Student: The target is a barstar (barnase inhibitor) domain-containing protein from Ancylobacter.

Target sequence: MGAVCGIEKQRTASMTALIPDWTEVAAFFEPDGRLRDLYVLDAGPDGWQAVIDGLRALDPPAVFEIDGEPGLMPDRIEDVFAVWKRASPSLRWHAGNVVINLHFFRSDDIEFDIDPSDVCEPEDWQALGRFMLWLAGRAQRPVILTPENKPDDILLFCRGAGAAIEVNLTTED

Starting nanobody, numbered sequentially: DVQLQASGGGSVQAGGSLRLSCVASQNVSSFKFMGWYRQVPGSQRERVALIRGEEIFYAGSVEGRFTISRDNAKNSIYLQMNNLKPEDSAVYYCRADRGNDYWGQGTQVTVSS

A model of the two together, with the target as the first chain:
């Protein structure tokens, strides 16, 4: 069951002080034919390993695929990148109604994407926000949300473990 | 809902060239990435080239010989294949990703020695 976008608005109080209210971020998720990216920049091998170990341990676990075919994710990140030489491994996880895809495009940065149409109610944003906080803790590094393929255009960010998600009020030219 | 149509395959002698085309039913700039894959019967499908934004990746076996490109006005990507070798013979598929995977029907490339 996907998220329900509609005229009926339900006010859902966030019990997490670390996640901005939906009204502060909703504009970032208006559908425009493009995805949104989450990045952990400069994660390195240790950050990557911590994140994939965490994704494997989620309930339900993230689903590993190679070019759309389900499979078992290798234990070590180096072995996943060895697959990348000839194929495109990915992980898929559902944060509630929000489908989060991880791609192994680069060994220095961790890149996820989401479809903004999945984030249309406060509950969807809360699920995504919790994932961002979880990711910052797993990677022990900042997490940023950006337009698709624009890691320099930060919309939202979390500085690291235990930090709040902040709206970036300055746009880079 | 997304449709991908691959074409341009054929038979060619070693050293020759072919150009594959993949036309999408949607604007190709709306995909996270697109790419070309190939498969020899009985083997796993392998990635040949991938384009995402302005980044391009090639398999080592084709680098320097193959060029992927995108034409947004024609909703198409292409694979220019030069200096073809018999080991390049395969069914070639285009792929697009925007949260979901989309695959075109294959086009056969046959390179005779």

However plausible, the structures and binding effects here are predictions, not measurements.

What does R52T+R95E+D101W do?

Tutor: It ranks far lower than the start, with no reliable pose. Binder R52 and R95 originally form salt bridges with target E111 and D67. Removing both and putting an acid near D67 probably hurts, though no edit is isolated.

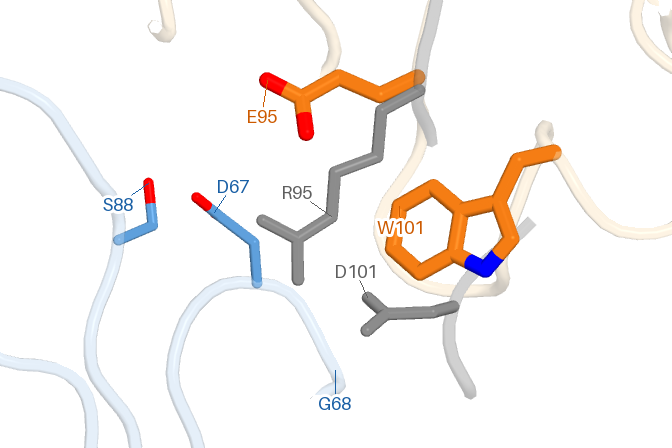
D101W and R95E overlaid on the earlier pose near target D67, G68 and S88, with old side chains gray, new ones orange and target residues blue. In every panel, a dashed line is a polar contact in that particular model; the text follows the consensus of the predictions, so the two can differ.

Student: What about G53A+G99A?

Tutor: The pair is predicted to be neutral. Position 53 still grazes target N149. Position 99 loses its backbone hydrogen bond to target R92, perhaps offset by new packing elsewhere on target H103 and F105.

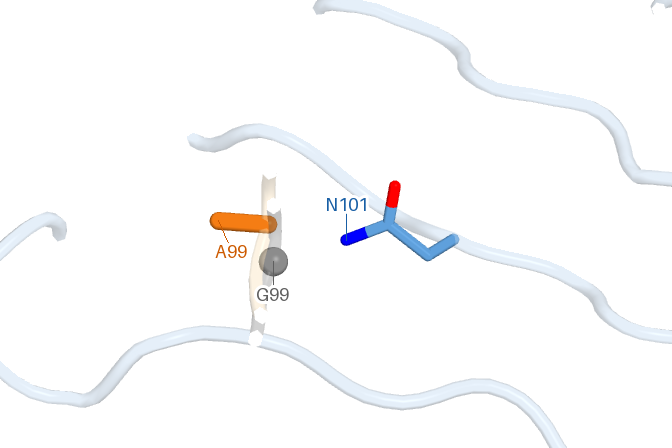
G99A beside target N101.

Student: And S29R+F33I, in CDR1?

Tutor: This variant ranks far lower and cannot be placed confidently. Originally, the S29 backbone hydrogen-bonds to target R34, and F33 lies against target F105. Isoleucine may replace that aromatic contact poorly, but either edit could be responsible.

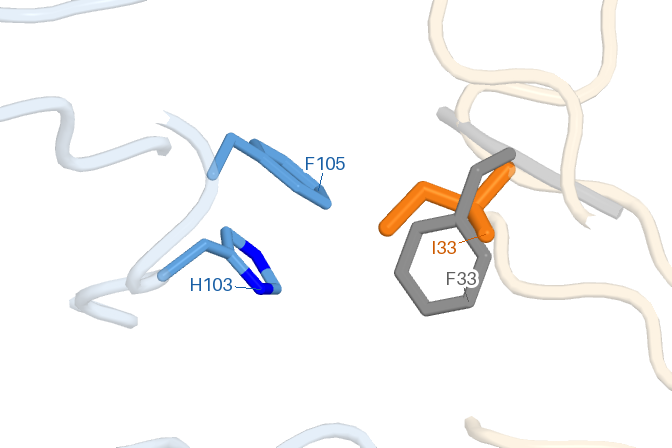
F33I overlaid on the earlier pose near target H103 and F105.

Student: How does K32Q+G99W fare?

Tutor: It ranks lower. K32 pairs with three target acids, D37, E111 and D113, whereas glutamine hydrogen-bonds only to D113. W99 packs broadly, including against target L35 and V99, but apparently cannot make up for the lost charge pairing.

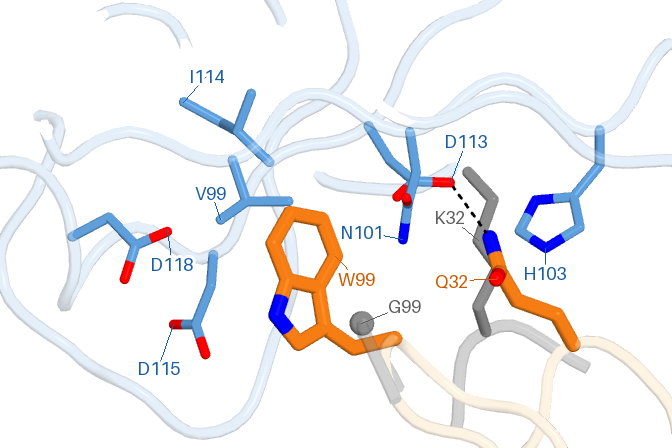
K32Q and G99W with target V99, N101, D113 and D115.

Student: What happens with S30R+G99R?

Tutor: It ranks far higher and becomes the working design. Where glycine offered only a backbone hydrogen bond, R99 in CDR3 rests against target L35 and V99 and forms salt bridges with D115 and D118. A long, positive side chain suits this nonpolar patch bordered by acids. R30 hardly reaches the target, so R99 is the likelier contributor.

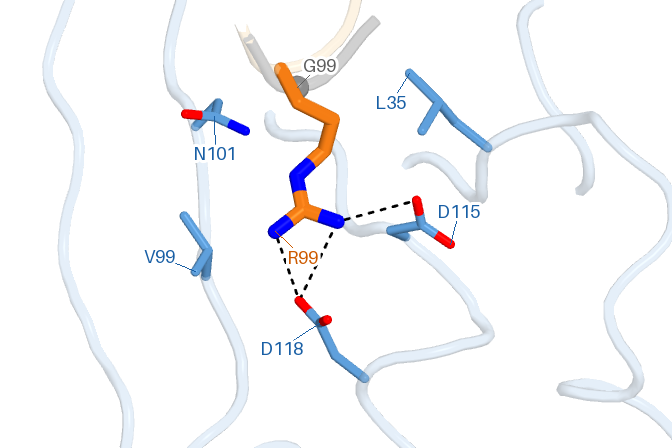
G99R among target L35, V99, D115 and D118.

Student: And R52F+R98Q on top of that?

Tutor: The prediction is strongly deleterious, and the pose shifts. F52 still meets target F105 but cannot keep arginine's bonds to E111 and N149. Q98 gives up a salt bridge with target E148 and hydrogen-bonds to the target's P89 backbone. Both lost charges may matter.

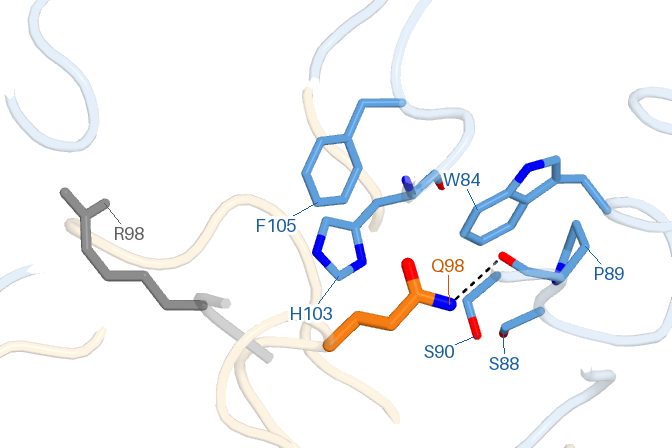
R98Q near target S88, P89 and S90, with the old binder overlaid on the new pose.

Student: What of L50I+R98N?

Tutor: It ranks far lower, without a dependable pose. L50 only brushed the target, while R98 engaged target G33, R34, L35 and E148. Asparagine may be too short to do likewise, though isoleucine's branching could also interfere.

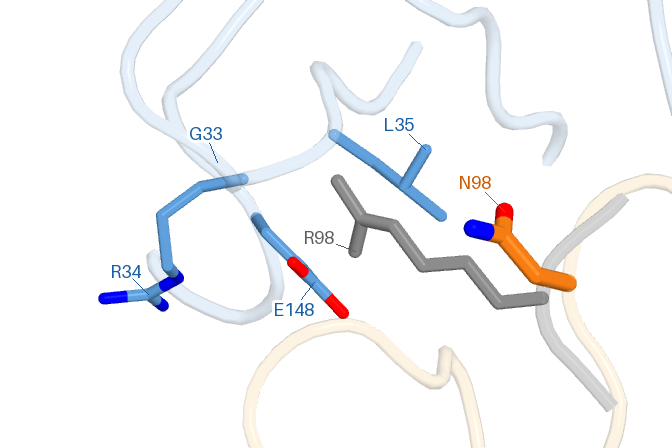
R98N with target G33, R34, L35 and E148.

Student: How about G53H+D97E?

Tutor: Predicted to be beneficial, both edits join the working design. H53 packs against target N149, where glycine had no stable contact, while E97 only skims target R92 and H103. The added packing is a plausible explanation.

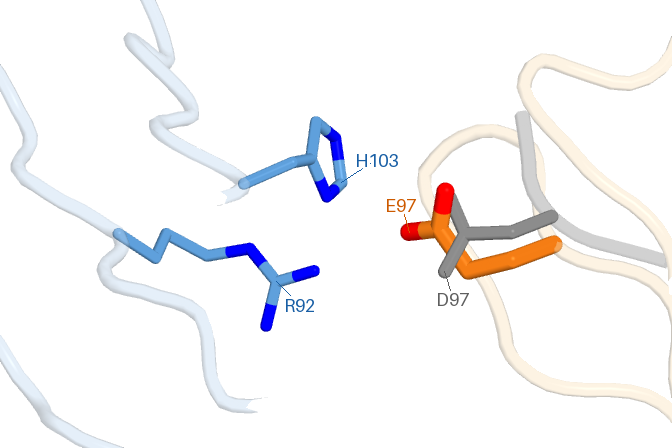
D97E near target R92 and H103.

Student: What does L50E+R99F give?

Tutor: A far lower ranking, and no trustworthy pose. Phenylalanine cannot keep R99's salt bridges to target D115 and D118. E50 may also be costly, putting a charge where leucine grazed target S88.

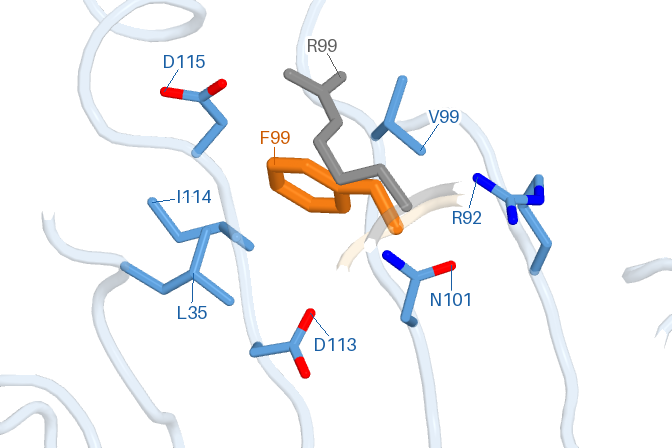
R99F with target L35, R92, V99 and D115.

Student: And F31M+D101T?

Tutor: It ranks about level and is not kept. Neither residue at 31 contacts the target consistently. T101 trades a hydrogen bond to the target's G68 backbone for glancing contact, suggesting that bond is dispensable.

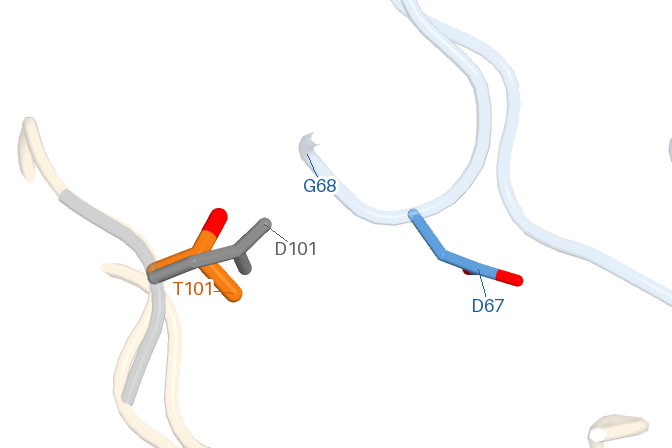
D101T beside target D67 and G68.

Student: How does R52I+H53S compare?

Tutor: It is predicted to be strongly deleterious, and its placement is uncertain. Isoleucine cannot reproduce R52's salt bridge to target E111, and serine offers target N149 less surface than histidine. Either loss could undermine CDR2.

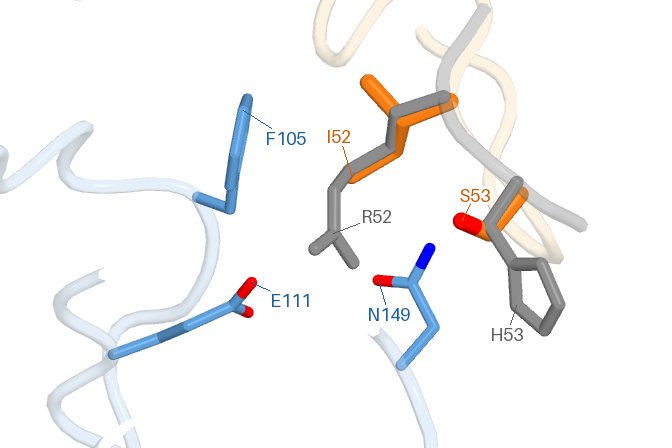
R52I and H53S overlaid on the earlier pose near target F105, E111 and N149.

Student: What about R52P+E97F?

Tutor: This ranks far lower. F97 gains packing against target N101 and H103, but P52 loses arginine's contacts with target F105, E111 and N149. Proline, which also constrains the backbone, is the likelier cause.

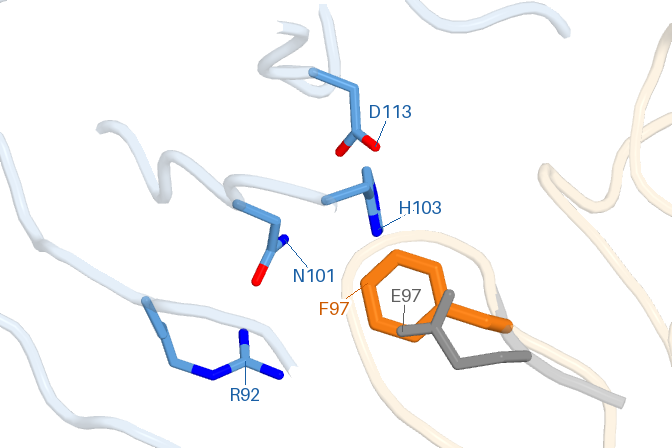
E97F among target R92, N101, H103 and D113.

Student: And R95M+E97F+D101T?

Tutor: The trio ranks higher and becomes the working design. F97 again lies against target N101 and H103, now with binder R52 intact. M95 surrenders the salt bridge to target D67, while T101 settles against target D67 and G68. Improved packing may outweigh that loss, though no single edit can be credited.

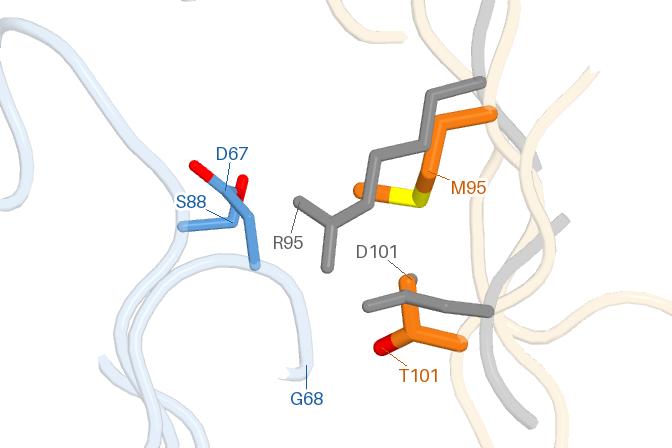
D101T and R95M near target D67, G68 and S88.

Student: What comes of H53K+R98L?

Tutor: The prediction is neutral, so the working design stands. K53 still touches target N149 but approaches the target's positive R34. L98 keeps contact with target L35, and binder R99 takes over the salt bridge to target D115, which may cushion the change.

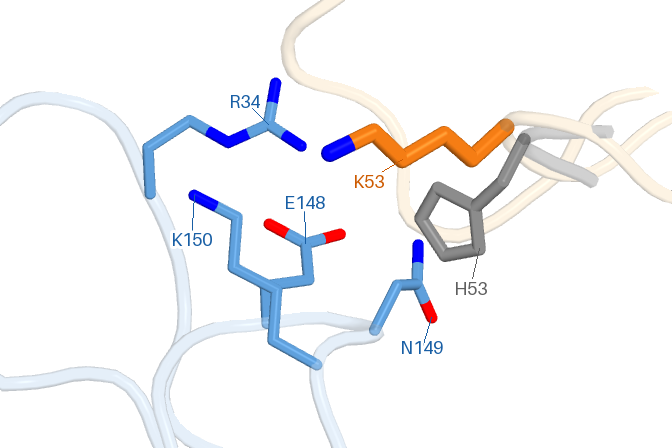
H53K with target R34, E148, N149 and K150.

Student: And M95E+R98S?

Tutor: That variant ranks far lower. Where methionine was uncharged, E95 sets an acid beside target D67, probably causing repulsion. S98 also loses most of the contact with target L35 that arginine and leucine both provide.

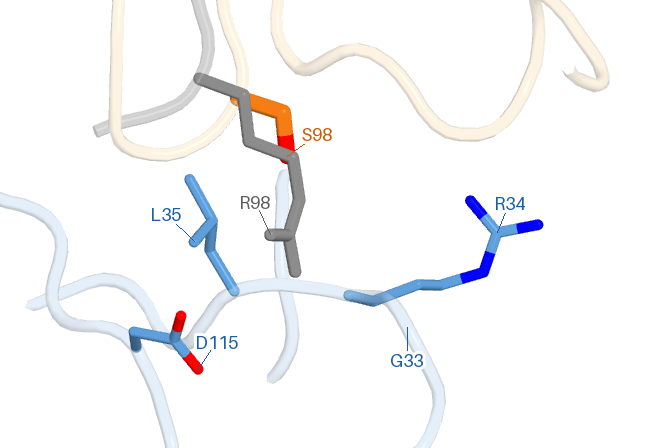
R98S near target G33, R34, L35 and D115.

Student: How does F33S+L50V do?

Tutor: It is predicted to be strongly deleterious. F33 packed against target S88 and F105, and L50 against target W84, but neither smaller replacement holds a contact. Binder R52 also loses its salt bridge to target E111, suggesting the disruption spreads.

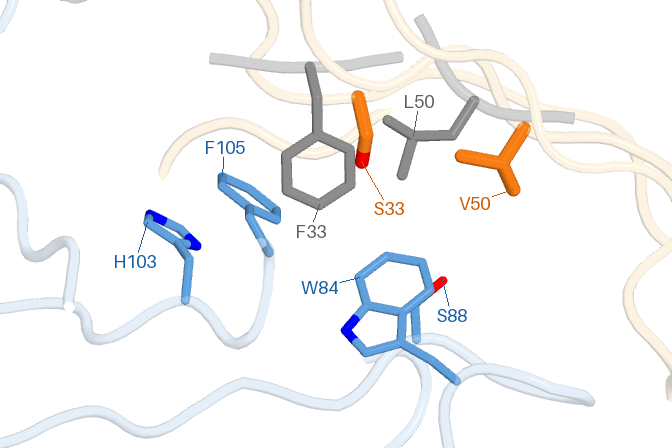
F33S and L50V with target W84, S88, H103 and F105.

Student: Which design comes out best overall?

Tutor: The one carrying S30R+G53H+R95M+D97F+G99R+D101T. It ranks far higher than the start, with a confidently predicted interface.

Final sequence: DVQLQASGGGSVQAGGSLRLSCVASQNVSRFKFMGWYRQVPGSQRERVALIRHEEIFYAGSVEGRFTISRDNAKNSIYLQMNNLKPEDSAVYYCMAFRRNTYWGQGTQVTVSS

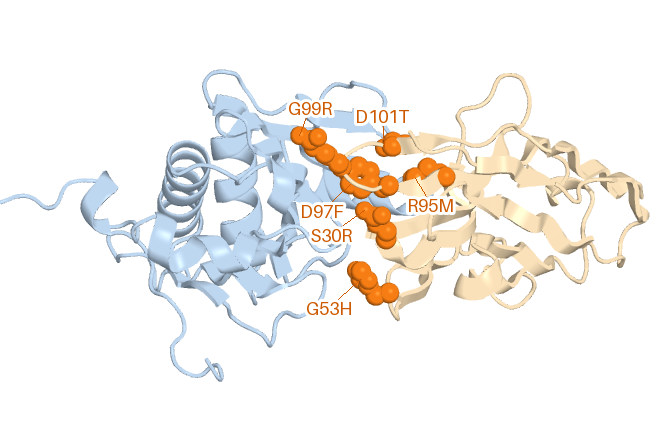
The final complex, with the target pale blue, the binder pale orange and side chains changed from the start as orange spheres.

Student: What does this target want from a binder?

Tutor: The predictions favor positive side chains facing its acids: binder K32 at target D37, E111 and D113, binder R52 at E111, and binder R99 near D115 and D118. They also favor substantial packing groups: F33 against target F105, L50 against W84, H53 against N149, and F97 against N101 and H103. Position 98 seems to need enough bulk to cover target L35, from arginine or leucine. Framework Y37 and R47 supply hydrogen bonds around target S88, though no variant tests them.

Because the edits come in groups, these preferences are inferences. They argue against removing the charge at binder 32, 52 or 99, shrinking 33 or 50, placing an acid at 50 or 95, and using an uncharged polar residue at 98.